# A nanobody against a tetratricopeptide repeat protein

The target is a tetratricopeptide repeat protein from Bacillales, possibly a single domain of it.

Target sequence: MSVDQNLLGKVLEKEGKIDEAILLYEENVEKGFDGSFPYDRLSIIYRKQGKFADEIRILEKAISVFEKVNKQRPDRDPKLHQYKKRLEKAKKLME

Starting nanobody, numbered sequentially along the chain: EVQLVESGGGLVQAGGSLRLSCVASGIGANLDLVAWYRQPPGNERDWVATIYKDIVVYADSVKGRFTVSRDNAKNTLYLQMNSLEPEDTATYYCWDISRKIWGQGTLVTVSS

The predicted pose of the binder on its target:
Amino acid sequence: MSVDQNLLGKVLEKEGKIDEAILLYEENVEKGFDGSFPYDRLSIIYRKQGKFADEIRILEKAISVFEKVNKQRPDRDPKLHQYKKRLEKAKKLME
Amino acid sequence: EVQLVESGGGLVQAGGSLRLSCVASGIGANLDLVAWYRQPPGNERDWVATIYKDIVVYADSVKGRFTVSRDNAKNTLYLQMNSLEPEDTATYYCWDISRKIWGQGTLVTVSS
Repeated sequence: MSVDQNLLGKVLEKEGKIDEAILLYEENVEKGFDGSFPYDRLSIIYRKQGKFADEIRILEKAISVFEKVNKQRPDRDPKLHQYKKRLEKAKKLME
Repeated sequence: EVQLVESGGGLVQAGGSLRLSCVASGIGANLDLVAWYRQPPGNERDWVATIYKDIVVYADSVKGRFTVSRDNAKNTLYLQMNSLEPEDTATYYCWDISRKIWGQGTLVTVSS
């Protein structure tokens, strides 16, 4: 898992290389990166692309990871709440 | 059609150095967005480094020991590996991220 690879993904997004940014973010997500950045970016990208099934998959993974993150971490509970609300909305959009 | 070929692998003593090459060929071939991966024996492929234009990012395990460079005239990417350890033993691959093309790999064995 690499913070630097997430930052390179952000550079790629800014330069319009969205598919490449997705690949970098998805690798960190697959390995259970314990920060919010790749989950936040991928869920936004997939929502914009109308790929609601992929958005749901990412939000479910984010919830799973953040349930295991240290409870003293200040972003844990706010992010869990946000991801759960976003997951509900994404599921309704697929209906 | 674009192809990637790695070379330069071999047997080296711990503490030694080795330089790998990744040569891109075919119409429109370039090495603008490429990663190095390695697969240790019996394990999954692990990310090593990614280069995009002038930006190179490294896995923590290789930072300070490995360096990526490019020779655009030869459509060649290099991985300079210094201070090699037995844990660096793997088949090394280059990966064209945009085209989703792997090279065939080159084996590096680091003996103690």

Every structure and every change in binding described here is a computational prediction, not a laboratory observation.

## CDR2 and the target's first helix

Round 1 makes two CDR2 mutations in the starting design, which serves as the reference: Y52P and Y58K. Tyr52 lies against target Leu8, Val11, Leu12, Glu15 and Lys17 and hydrogen-bonds to Glu15, while Tyr58 only grazes target Asp4. The pair is predicted to weaken binding greatly, and no reliable complex emerges. Proline lacks both the aromatic face and the hydroxyl, making it the likelier cause, although the mutations are not tested separately.

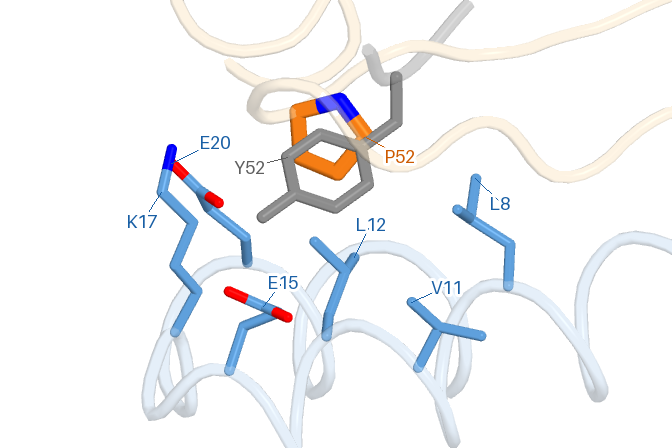
Y52P is shown with the old side chain in gray, the new one in orange, and target residues, including Leu8, Leu12 and Glu15, in blue. Throughout, dashed lines are the polar contacts of just the one model drawn; the text counts only contacts that most of the models share.

Round 2 tries V57I, at a CDR2 valine that rests on target Asp4. Predicted affinity is essentially unchanged, and the reference stays. Ile57 also reaches target Gln5 and Leu8, and binder Ile55 settles against Leu8. However, framework Tyr37 loses contact with target Glu27, and framework Trp47 loses its hydrogen bond to Gln5. The gains and losses may simply cancel.

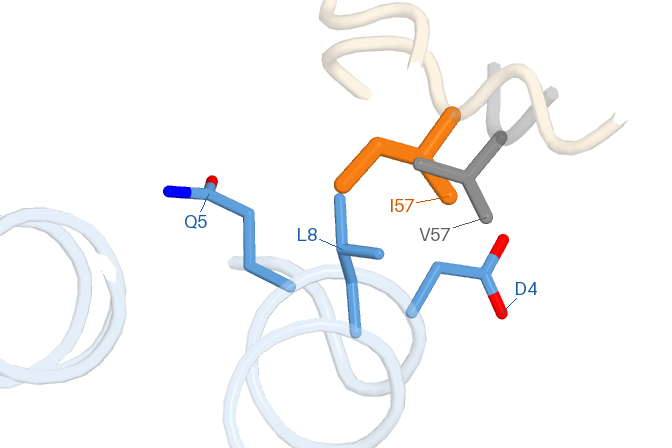
V57I is shown with target Asp4, Gln5 and Leu8.

Round 3 combines Y52F with I97R. The first removes the hydroxyl from the tyrosine that bonds to target Glu15; the second replaces a CDR3 isoleucine touching target Glu20 and Leu23. Together they are expected to reduce affinity sharply, and the binder's placement becomes uncertain. The missing hydrogen bond, a long charged side chain beside Leu23, or both could be responsible.

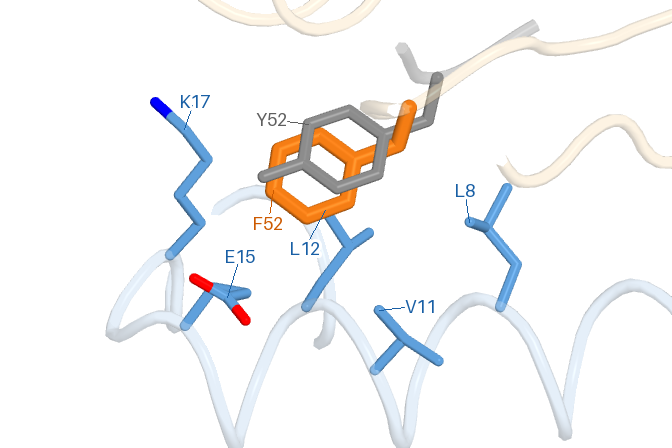
Y52F is shown with target Leu8, Val11, Leu12, Glu15 and Lys17.

## CDR1 and CDR2 around target Leu12

In round 4, L33N alters a CDR1 leucine that sits against target Leu12 and Glu20. Binding is predicted to weaken severely, with no dependable binding mode. Asparagine is close to leucine in size but polar, so the result suggests that this site needs a hydrophobic partner for Leu12.

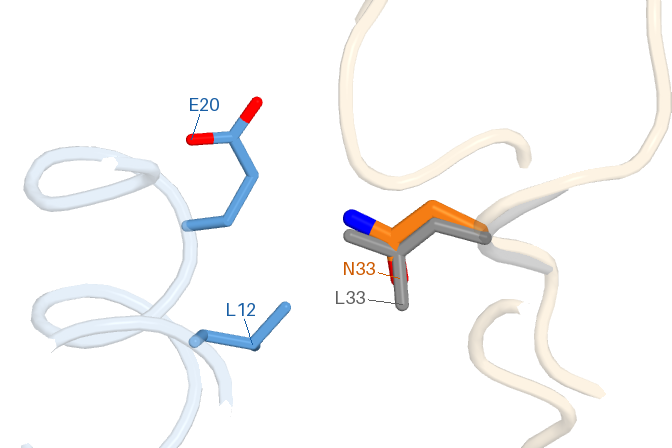
L33N is shown with target Leu12 and Glu20.

Round 5 tests Y52E alone, replacing the ring that spans the target from Leu8 to Lys17. A large reduction in affinity is expected, and the complex cannot be modelled with confidence. Glutamate would cover the leucines poorly and probably bring a negative charge near target Glu15, where tyrosine offers a hydrogen bond.

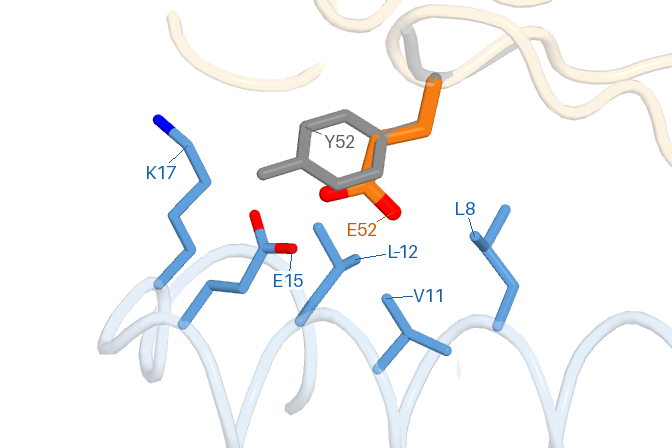
Y52E is shown with target Leu8, Val11, Leu12, Glu15 and Lys17.

Round 6 brings together D32E, I55R and V57I. In CDR1, Asp32 has no steady contact; in CDR2, Ile55 brushes target Leu8 and Val11, and Val57 touches Asp4. The combination is predicted to strengthen binding and becomes the reference. Glu32 just reaches target Lys17, Arg55 lies against Val11, and Ile57 covers Asp4, Gln5 and Leu8, although binder Trp47 and Thr50 lose their hydrogen bonds to Gln5. Since V57I alone is neutral, the gain probably involves one or both longer charged side chains, but their shares are unknown.

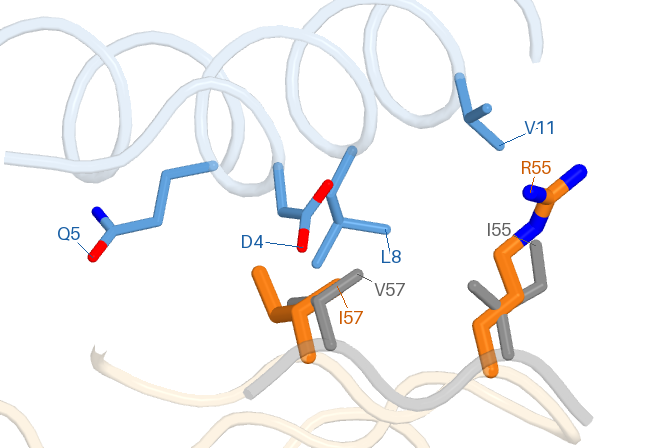
V57I and I55R are shown with target Asp4, Gln5, Leu8 and Val11.

Round 7 introduces L33Y at the leucine facing target Leu12 and Glu20. This is expected to reduce affinity steeply, leaving no trustworthy model of the complex. Tyrosine may be too bulky here. Taken with the asparagine result, this suggests a site sensitive to both size and polarity.

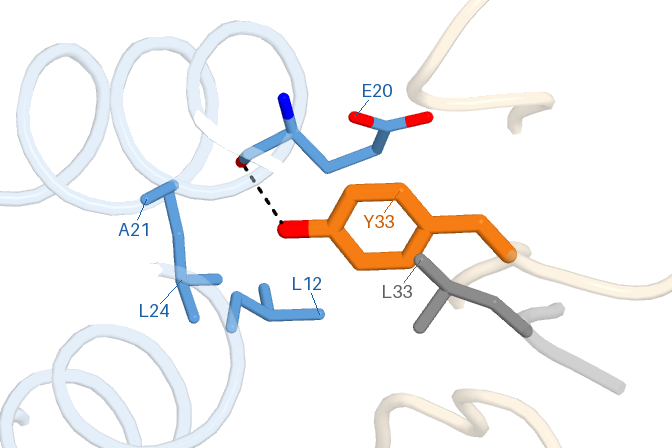
L33Y is shown with target Leu12, Glu20, Ala21 and Leu24.

Round 8 makes Y52T, exchanging the tyrosine that covers target Leu8 and Leu12 and bonds to Glu15 for a short, branched alcohol. Much weaker binding is predicted. The binder shifts, and Thr52 only skims target Leu8, Leu12 and Glu20. Binder Leu33 leaves Leu12 and Glu20 for Leu23, and binder Tyr37 loses its hydrogen bond to Glu27. Binder Thr50 regains its bond to Gln5 and Trp47 meets Asp4, but these evidently do not compensate. The large ring appears to hold the whole interface in register.

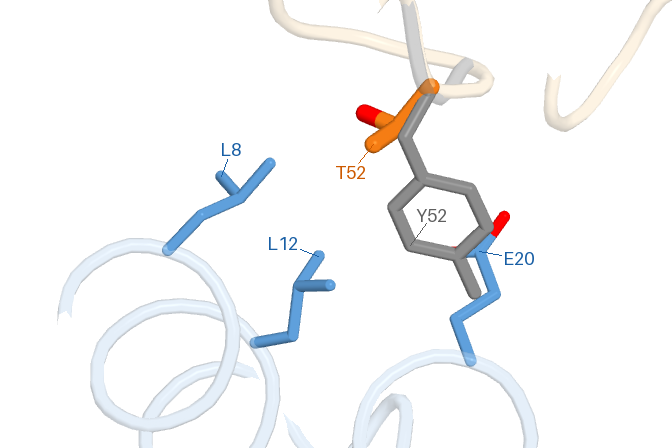
Y52T is shown with target Leu8, Leu12 and Glu20.

## CDR2 from target Asp4 to Glu15

Round 9 tries I57N, where the isoleucine touches target Asp4, Gln5 and Leu8. The mutation is expected to enhance affinity and is carried forward into the reference. Asn57 stays against Asp4 and hydrogen-bonds to its backbone and to Gln5, while binder Thr50 recovers its own bond to Gln5. Near the start of a helix, some backbone groups lack partners, and a small amide seems to suit this polar spot better than a hydrocarbon does.

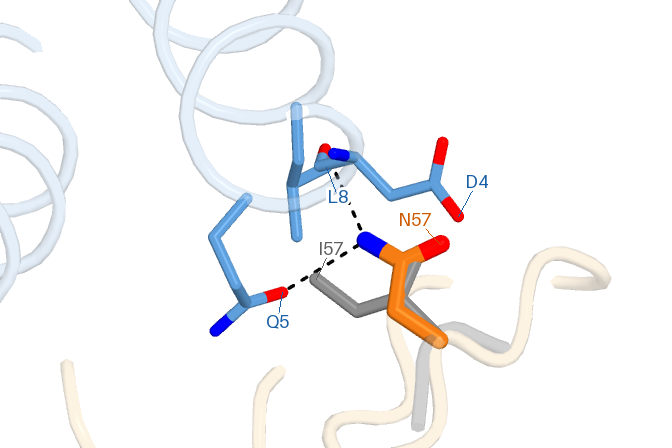
I57N is shown with target Asp4, Gln5 and Leu8.

In round 10, Y52S replaces the tyrosine now contacting target Leu8, Leu12, Glu15 and Lys17. Predicted binding weakens drastically, and no convincing arrangement of the two proteins is found. Serine keeps a hydroxyl but is presumably too short to deliver it to Glu15 or to cover the leucines.

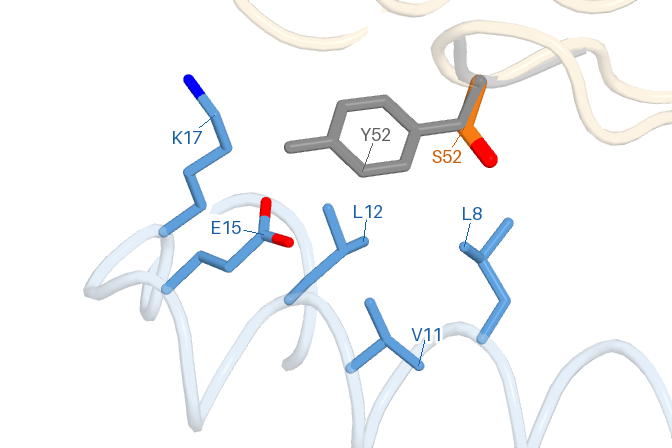
Y52S is shown with target Leu8, Val11, Leu12, Glu15 and Lys17.

Round 11 pairs T50N with N57Y in CDR2. Both original residues hydrogen-bond to target Gln5, and Asn57 also bonds to the backbone of Asp4. The pair is expected to reduce affinity. Asn50 keeps the Gln5 bond and touches target Leu8, Tyr57 lies on Asp4 and Leu8, and binder Tyr52 picks up Val11. Both hydrogen bonds from position 57 are gone, however, and the added packing apparently cannot replace them, though T50N may also contribute.

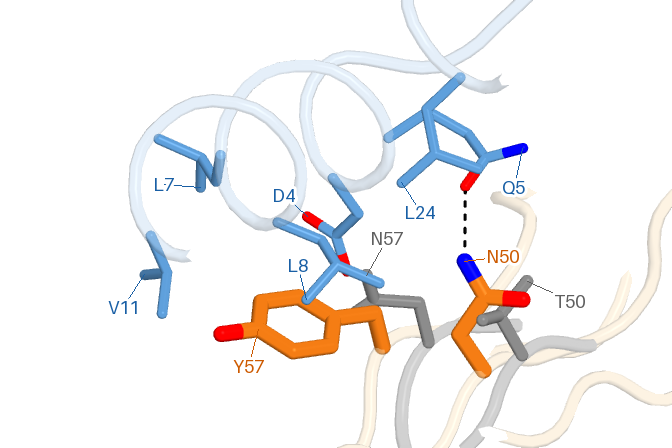
N57Y and T50N are shown with target residues including Asp4, Gln5 and Leu8.

Round 12 applies T50H, Y52Q and K100F. Thr50 bonds to target Gln5, Tyr52 covers the leucines and bonds to Glu15, and Lys100 in CDR3 lightly touches target Leu23. The prediction is for far weaker binding, without a credible docked structure. Losing the tyrosine could be enough, given the earlier single mutations, so little can be concluded about the other two.

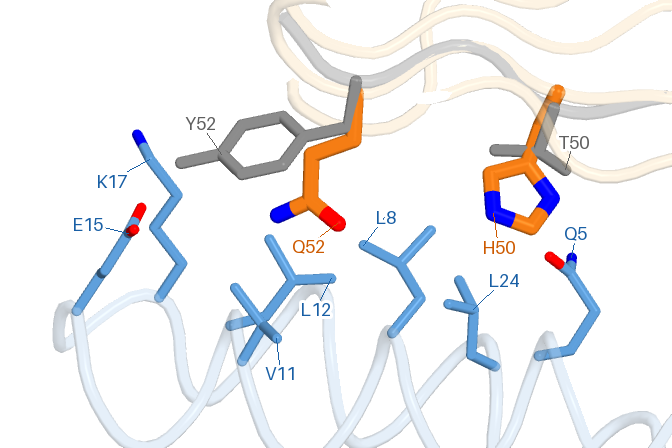
Y52Q and T50H are shown with target residues including Gln5, Leu8, Leu12 and Glu15.

## CDR3 on the second helix, together with CDR2

Round 13 combines N57I, I97L and S98K. Asn57 bonds to target Asp4 and Gln5, Ile97 now touches target Glu20 and Leu24, and Ser98 hydrogen-bonds to Glu20. This set is predicted to weaken binding. Ile57 returns to packing alone, binder Thr50 lets go of Gln5, and Leu97 keeps only Leu24. Lys98 touches Glu20 but forms no salt bridge despite the opposite charge. The lost hydrogen bonds are a plausible cause, consistent with round 9.

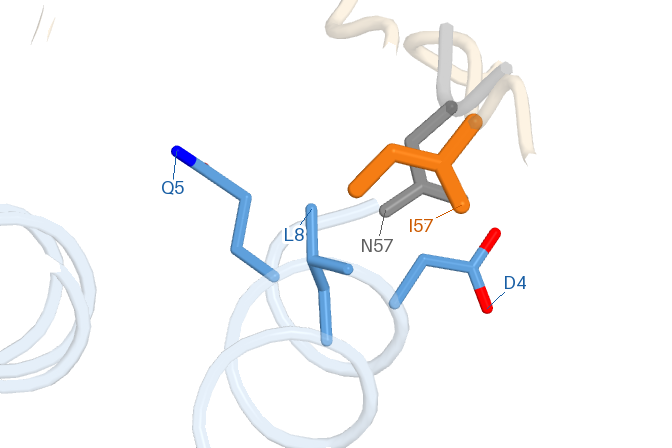
N57I is shown with target Asp4, Gln5 and Leu8.

Round 14 makes R55I and I97L. Arg55 now rests on target Leu8, and Ile97 on Glu20 and Leu24. Affinity is expected to be enhanced, and this design takes over as the reference. Ile55, the starting residue restored, still touches Leu8, while Leu97 touches only Leu24. No new contact explains the gain. Each aliphatic side chain may fit its target leucine better, but neither mutation is tested alone.

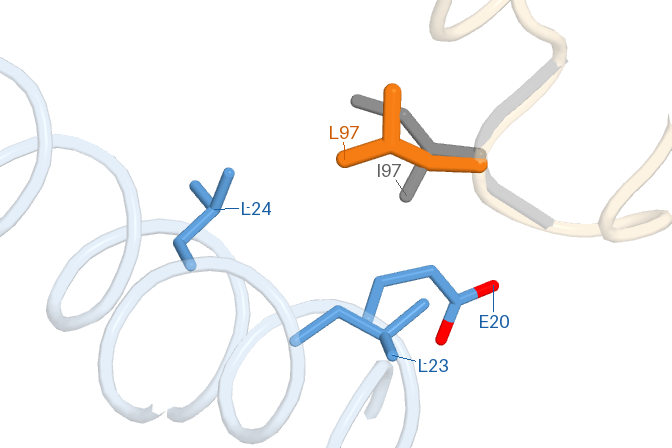
I97L is shown with target Glu20, Leu23 and Leu24.

Round 15 introduces N57T, S98E and K100R. Asn57 bonds to target Gln5 and the Asp4 backbone, Ser98 bonds to Glu20, and Lys100 lies against Leu23. Weaker binding is predicted. Thr57 keeps the Gln5 bond but not the backbone one, Arg100 stays on Leu23, and binder Tyr52 gains Val11. Glu98 forms a salt bridge with target Lys17, but binder Glu32 loses the one it makes there in the reference. Glu98 also sits close to the like-charged Glu20 and no longer hydrogen-bonds to it. Exchanging one salt bridge for another probably cannot offset the repulsion and lost bonds.

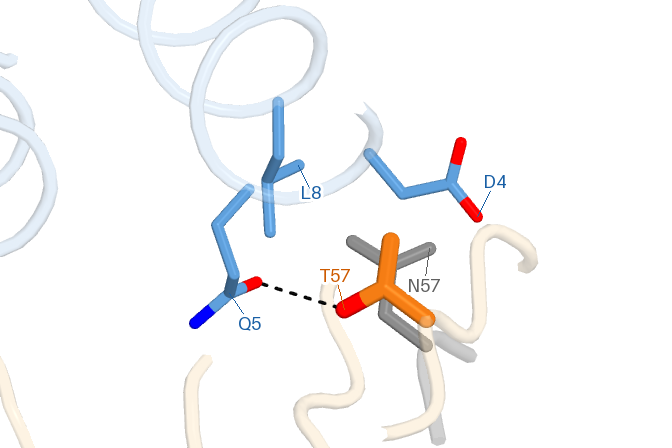
N57T is shown with target Asp4, Gln5 and Leu8.

Round 16 tests T50V, N57K and L97E. Thr50 bonds to target Gln5 and touches Leu8, Asn57 bonds to Asp4 and Gln5, and Leu97 rests on Leu24. The three are expected to reduce affinity greatly, and the binder finds no well-defined position. Valine lacks threonine's hydroxyl, lysine lacks asparagine's compact amide, and glutamate brings charge to a hydrophobic contact near target Glu20. Any of these could contribute.

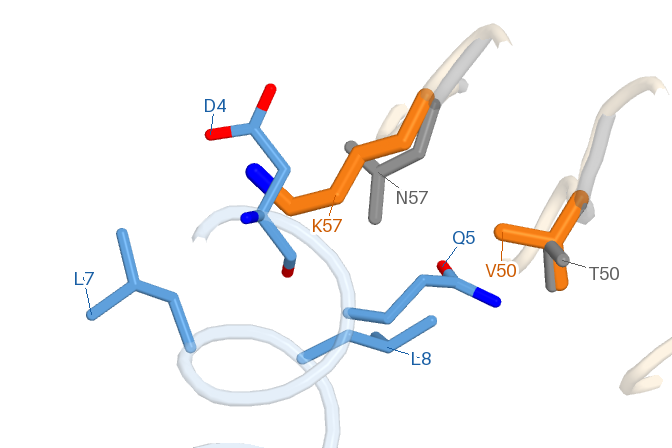
N57K and T50V are shown with target Asp4, Gln5, Leu7 and Leu8.

## What the target asks of a binder

The best design overall comes from round 14. It differs from the start by D32E, V57N and I97L, and is predicted to bind much more strongly, with a confidently modelled interface.

Final sequence: EVQLVESGGGLVQAGGSLRLSCVASGIGANLELVAWYRQPPGNERDWVATIYKDIVNYADSVKGRFTVSRDNAKNTLYLQMNSLEPEDTATYYCWDLSRKIWGQGTLVTVSS

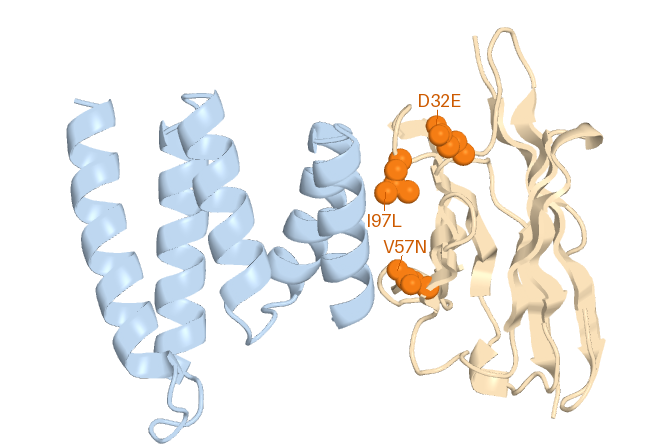
The final complex is shown with the target in pale blue, the binder in pale orange and the side chains that differ from the start as orange spheres.

The predictions favor a hydrophobic center bordered by well-placed polar groups. Binder Tyr52 covers target Leu8 and Leu12 while bonding to Glu15, and binder Leu33 supplies a medium-sized aliphatic partner for Leu12. Every variant altering either is predicted to bind far more weakly, although phenylalanine at 52 is tested only alongside another mutation. Aliphatic Ile55 and Leu97 meet target Leu8 and Leu24, with less direct evidence for their individual value.

At target Asp4 and Gln5, the predictions favor hydrogen bonds over extra bulk, supplied by binder Asn57 and Thr50. Target Glu20 is matched by the small, neutral Ser98. Around the rim, binder Glu32, Lys53 and Lys63 pair with target Lys17, Glu15 and Asp4, respectively, and binder Tyr37 bonds to Glu27, though none of these contacts is tested in isolation.

The predictions argue against shrinking or charging binder position 52, making 33 polar or bulky, and giving up the amide at 57. Charged residues at 97 and 98 also appear best avoided, though that evidence comes only from combined mutations.